Side-chain preferences of a minibinder against adenosylcobinamide kinase

A tyrosine on a surface loop was the landmark of this site on adenosylcobinamide kinase from Eubacteriales, with binder side chains gathered around its ring. The binder was a helical miniprotein of 93 residues. Every structure and binding outcome described here was computed, and none was measured.

Target sequence: MSKTILITGGAASGKSRWAVSYFAACDYVLYLRTSDAVDADTMHRIEYGNKQNYVEWDIKTNVTSAPASYFTDHKFVIFDSLAAYTSNTIKEMCPDASAMTDELKKEIEKKIIGDVTEMYDTIMVKDGSMIIITLETGFSVTPADPAQAAFREILGAVNQRIANMSNEVYLSASGIQFNIK

Starting binder: GLTREEMIEILAESKVHREELLRVARKYGGDVALALQKLFEFALSIEDEEEKREAFRIVRRAAYKYADNDPEKLNRFVYENVGLFDKEFVKNN

That tyrosine, target Tyr54, lay against binder helix 4, while helix 5 followed the target from Ser21 to Cys26, where a helix gave way to a loop. Each mutant of the binder was made from the working design, the best sequence so far, and compared with it.

The first mutant combined Leu74Phe and Asn93Leu. Leu74, on helix 5, had rested against target Ala25, whereas the terminal Asn93 had no lasting partner. The modelled interface deteriorated. Phe74 still met Ala25 and Leu93 reached target Ser21, but binder Pro71 lost target Ser129. A larger ring may have nudged helix 5, although the mutations were not separated.

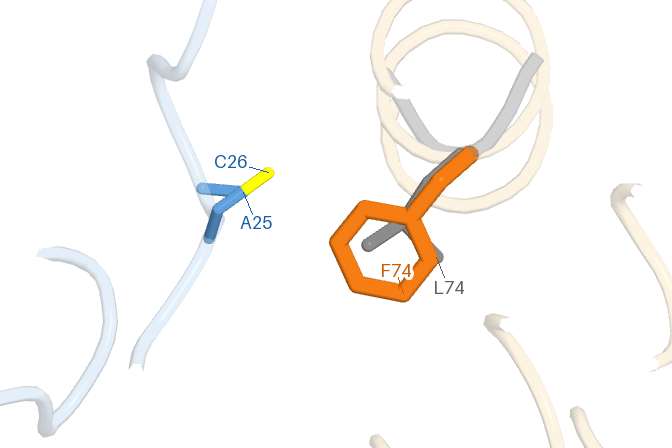
Leu74Phe, with the old side chain in gray, the new one in orange, and target Ala25 and Cys26 in blue. Here and below, any dashes link polar atoms that lie close in one sampled model; a bond that most other predictions lack is treated as absent in the text.

Leu74Phe was also paired with Asn92Phe, replacing the leucine on target Ala25 and a helix 6 asparagine that grazed target Ser21. This was predicted to impair binding. Phe92 found no stable partner, and binder Pro71 again lost target Ser129, despite gains elsewhere that included a salt bridge from binder Asp70 to target Lys3. The repeated loss cast suspicion on the shared Phe74.

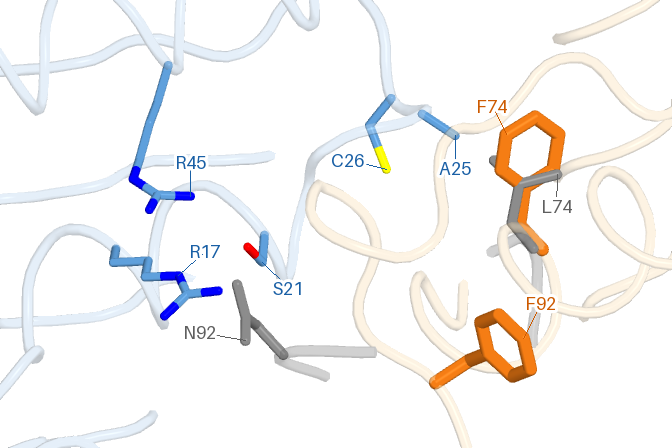
Leu74Phe and Asn92Phe, with target Arg17, Ser21, Ala25, Cys26 and Arg45.

Asn75His came with Leu84Ile. On helix 5, Asn75 had hydrogen-bonded to the backbone of target Ser21, Tyr22 and Ala25, while the loop residue Leu84 leaned on target Tyr54. The modelled interface deteriorated sharply. The binder could not be placed with confidence, so no new contacts could be read. One plausible cause was that a histidine ring could not reproduce the amide's bonding geometry.

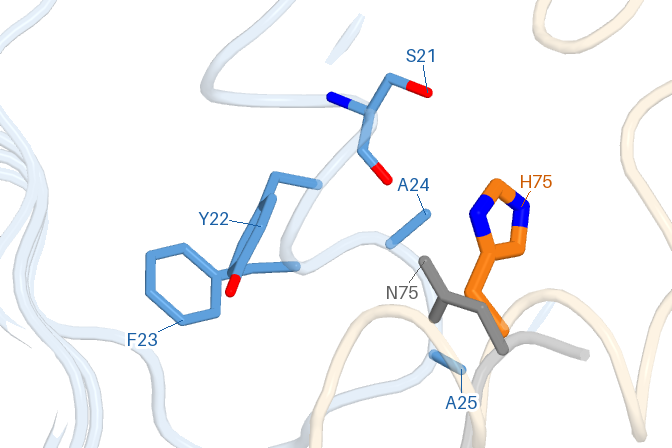
Asn75His beside target residues Ser21 to Ala25.

Asp86Phe and Phe89His altered a loop and helix 6. Asp86 had hydrogen-bonded to target Tyr48, and Phe89 had lain against target Val20, Ala24, Arg45 and Gly49, its backbone bonded to Ser21. Predicted binding was essentially unchanged, and the mutations were not kept. Neither new residue held a persistent contact, which suggested that the original contacts here contributed little net stability.

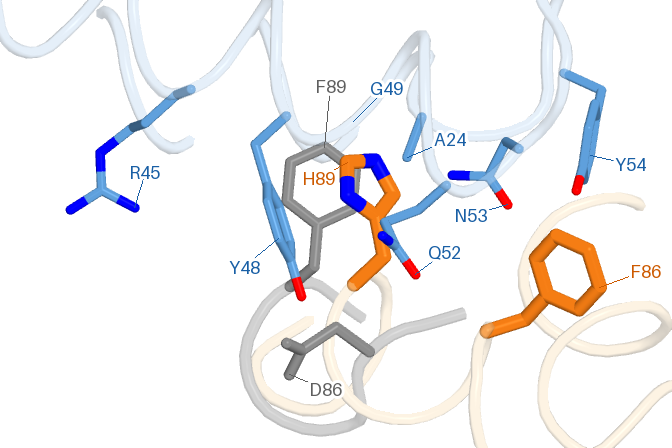
Asp86Phe and Phe89His, with target Ala24, Arg45, Tyr48 and Gly49.

Arg57Asn removed a helix 4 arginine that formed salt bridges with target Asp27 and Glu56. It was expected to reduce affinity. Asn57 only brushed target Tyr54, and although binder Arg60 took up a bridge to Asp27, binder Tyr64 lost target Cys26 and Asp27, and binder Asp68 lost target Met1. A short, neutral amide presumably lacked both the reach and the charge for this acidic patch.

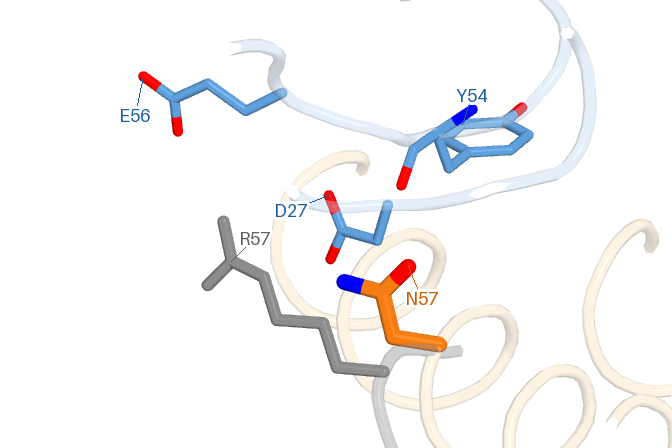
Arg57Asn with target Asp27, Tyr54 and Glu56.

Glu72Arg reversed a charge on helix 5, where the glutamate had paired with target Lys3 and rested on target Tyr22. The modelled interface improved greatly, and this became the working design. Arg72 stayed on Tyr22 and hydrogen-bonded to target Tyr170, probably thanks to its longer reach. Binder Phe89 gained target Tyr48, and binder Asn93 engaged target Trp18 and Ser21. The same Tyr64 and Asp68 contacts disappeared as with Arg57Asn, so they seemed dispensable.

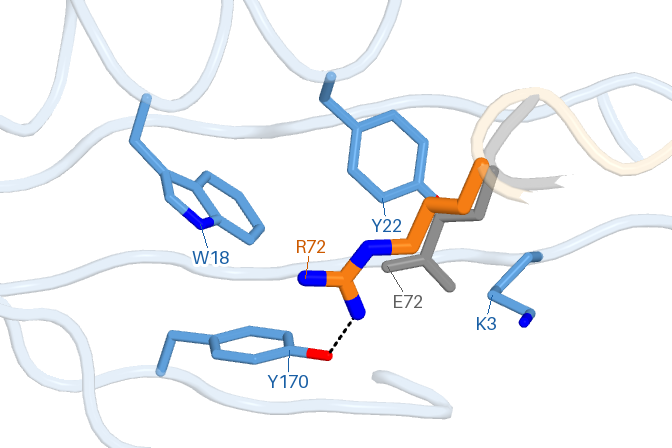
Glu72Arg among target Lys3, Trp18, Tyr22 and Tyr170.

Arg53Met and Phe56Met both lay on helix 4, where Arg53 had scarcely reached target Tyr54 and Phe56 had sat against it. Together they were predicted to improve binding, and both were carried forward. Met56 kept the tyrosine contact, while Met53 settled along target Tyr54, Val55 and Glu56. Flexible, nonpolar methionines may have followed this loop more closely, though neither could be credited alone.

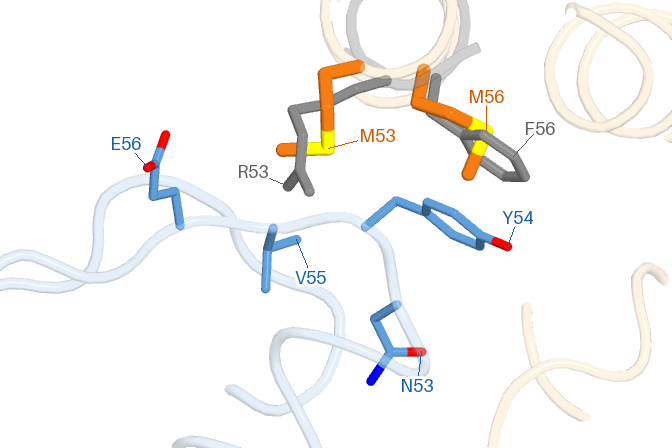
Arg53Met and Phe56Met beside target residues Asn53 to Glu56.

Asn93Arg changed the terminal residue, which by now bonded to the backbone of target Trp18 and touched target Ser21 and Tyr22. Expected affinity stayed about level, and the working design stood. Arg93 made no lasting contact, so the hold of the binder's tip had probably mattered little.

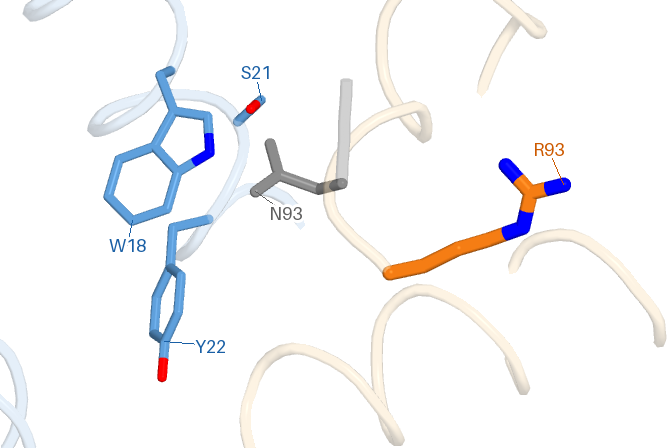
Asn93Arg with target Trp18, Ser21 and Tyr22.

Lys52Asn, Asn75Tyr and Asn93Phe were made together. Lys52, on helix 4, had flanked target Tyr54, Asn75 had bonded to the target backbone at Ser21, Tyr22 and Ala25, and Asn93 had met target Trp18, Ser21 and Tyr22. The combination was predicted to impair binding severely. Asn52 stayed on Tyr54 and Phe93 on Ser21, but Tyr75 merely lay against target Ala24 and Ala25, and binder Phe89 lost Ala24. Giving up the hydrogen bonds at position 75 was the likeliest cost.

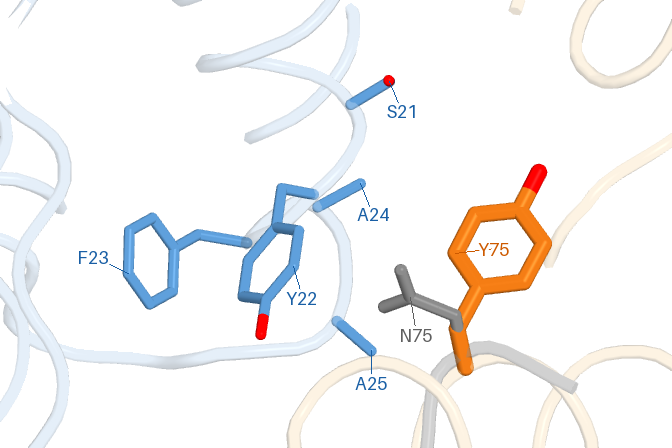
Asn75Tyr beside target residues Ser21 to Ala25.

Leu44Tyr, on helix 3, and Lys52Val replaced side chains that both bordered target Tyr54. The modelled interface deteriorated. Both replacements still touched the tyrosine, so the contacts offered no explanation, although valine's branched side chain is generally a poor fit for a helix.

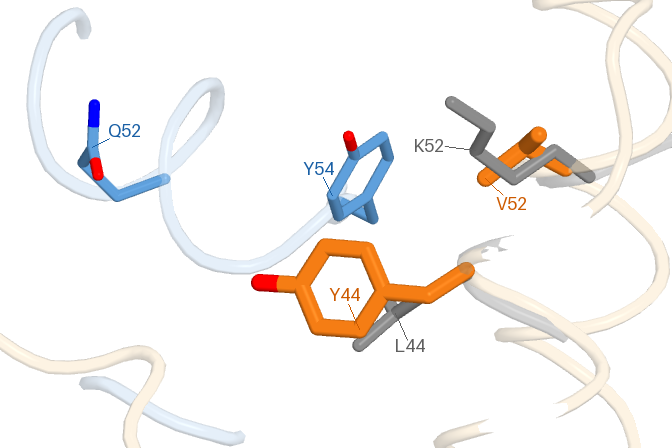
Leu44Tyr and Lys52Val with target Gln52 and Tyr54.

Tyr64Arg was combined with Asn92Asp. Tyr64, on helix 4, had rested on target Phe76, and Asn92 had skimmed target Arg17, Trp18, Gly175 and Gln177. Little change in binding was predicted, and neither mutation was retained. Arg64 kept Phe76 but came against the like-charged target Lys75, while Asp92 met Trp18. Binder Asn69 gained hydrogen bonds to target Asp127, whereas binder Arg60 and Asp86 lost theirs to target Tyr54 and Tyr48, respectively. Gains and losses may have cancelled.

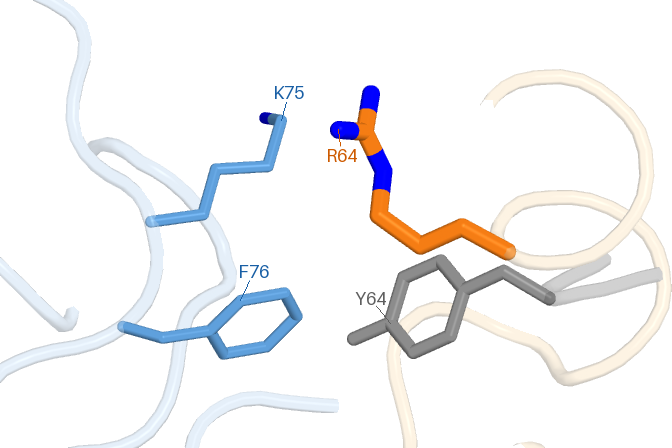
Tyr64Arg with target Lys75 and Phe76.

Asn75Trp changed only the asparagine bonded to the backbone of target Ser21, Tyr22 and Ala25. The mutation was expected to reduce affinity. Trp75 rested on Ala25 and made none of those bonds. With no accompanying mutation, this was the cleanest evidence that the backbone here favored a compact polar partner over a broad ring.

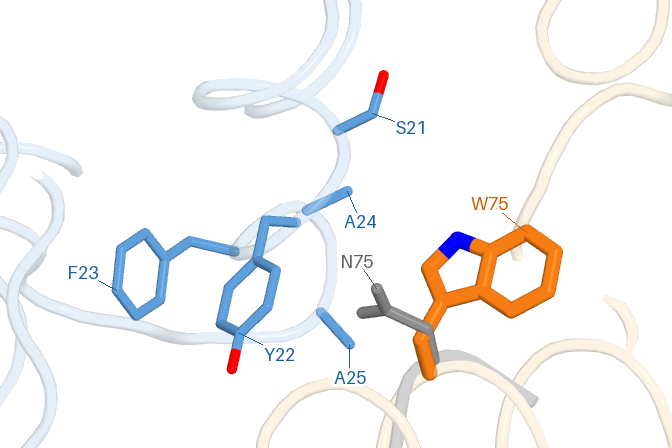
Asn75Trp beside target residues Ser21 to Ala25.

Phe89Ala trimmed a helix 6 residue whose ring touched target Ala24, Tyr48 and Gly49 and whose backbone bonded to target Ser21. The modelled interface was about as good as before, and the working design was left alone. Ala89 sat against Ser21, binder Asn93 left that serine, and binder Val78 closed on target Ala25. A small resettling may have made up for the missing ring.

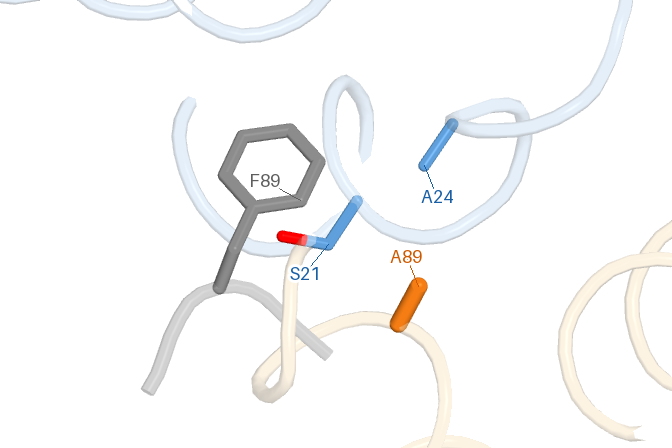
Phe89Ala near target Ser21 and Ala24, with the old binder laid onto the new pose.

Met56Trp and Leu74Met replaced the helix 4 methionine on target Tyr54 and the helix 5 leucine on target Ala25. The pair was expected to reduce affinity substantially. Both new residues kept those partners, and binder Tyr64 and Asp68 regained their earlier contacts, but binder Met53 lost target Val55 and binder Asp86 lost its bond to target Tyr48. Tryptophan may have crowded the tyrosine's loop, though the contacts did not explain so large a drop.

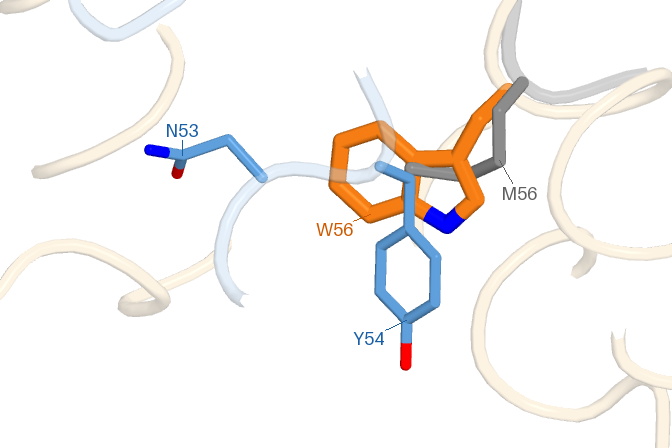
Met56Trp with target Asn53 and Tyr54.

Phe89Ala reappeared alongside Val78Met and Phe85Val. Val78, on helix 5, had lightly touched target Ala25 and Asn53, the loop residue Phe85 had covered target Ala24, Ala25 and Asn53, and Phe89 had met target Ser21, Ala24, Tyr48 and Gly49. This set was expected to enhance affinity and became the working design. Val85 kept both alanines and hydrogen-bonded through its backbone to Asn53, Ala89 met target Ser21, and Met78 only grazed Ala25. Binder Arg72 gained a salt bridge to target Glu168, though it also approached the positive target Lys3, and binder Asp86 and Asn93 lost contacts. Smaller side chains at 85 and 89 may have let the binder seat differently, but Phe89Ala alone had not sufficed.

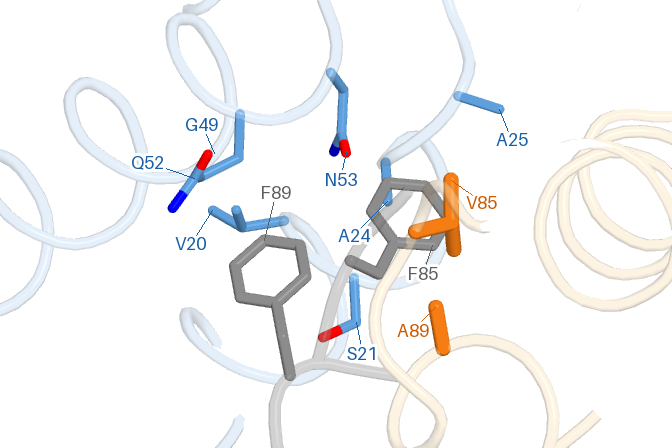
Phe85Val and Phe89Ala, with target Ser21, Ala24, Ala25 and Asn53.

Met56Gln, Leu84Phe and Glu88Asp were made together. Met56 and Leu84 had both rested on target Tyr54, while Glu88, on helix 6, had skirted target Arg17 and Ser21. This mutant was predicted to impair binding. Gln56 stayed on the tyrosine, Phe84 spanned target Asn53 and Tyr54, and Asp88 had no lasting partner. The contacts gave no clear cause, but a polar glutamine may have suited the ring less well than methionine.

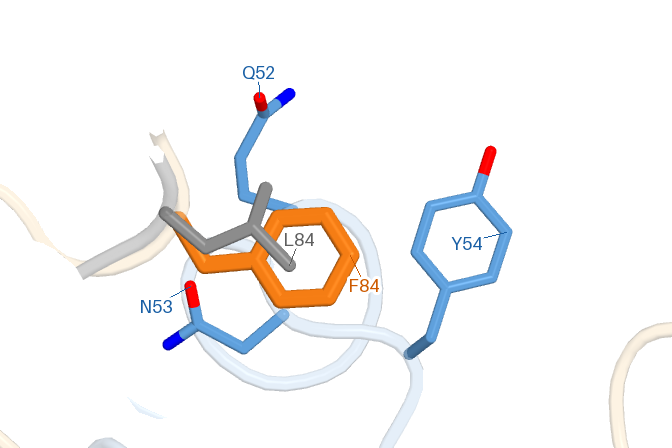
Leu84Phe with target Gln52, Asn53 and Tyr54.

The best design overall therefore carried Arg53Met, Phe56Met, Glu72Arg, Val78Met, Phe85Val and Phe89Ala. Its interface was modelled with confidence and was greatly improved over that of the starting binder.

Final binder: GLTREEMIEILAESKVHREELLRVARKYGGDVALALQKLFEFALSIEDEEEKMEAMRIVRRAAYKYADNDPRKLNRFMYENVGLVDKEAVKNN

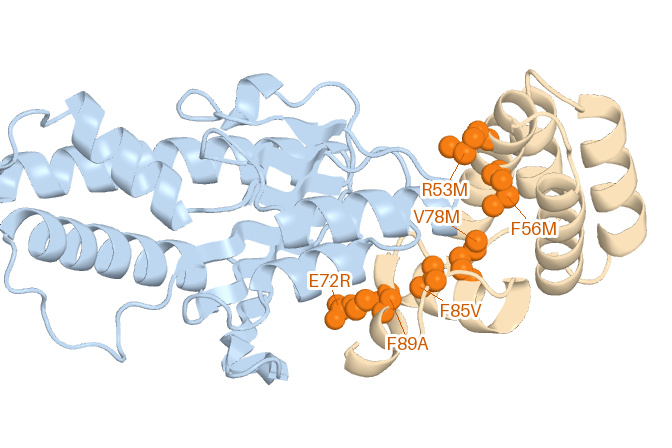
The whole final complex, with the target in pale blue, the binder in pale orange, and side chains that differ from the start as orange spheres.

Taken together, the predictions favored a binder anchored by helices 4 and 5. On helix 5, they preferred a compact amide at position 75 to bond to the target backbone, and a long, positive arginine at 72 to reach target Tyr22, Tyr170 and Glu168. On helix 4, they favored Arg57 against target Asp27 and Glu56, and the flexible, nonpolar pair of Met53 and Met56 beside target Tyr54. Binder Arg60 and Pro71 also made broad contacts but were never varied. Smaller nonpolar residues at 85 and 89 were favored in combination with Met78, while contacts at the binder's tip seemed to matter little. The predictions argued against rings at 75 and a short, neutral residue at 57. Less certainly, because those mutations never came alone, they also disfavored replacing Lys52 or the leucines at 44, 74 and 84, and placing tryptophan or glutamine at 56.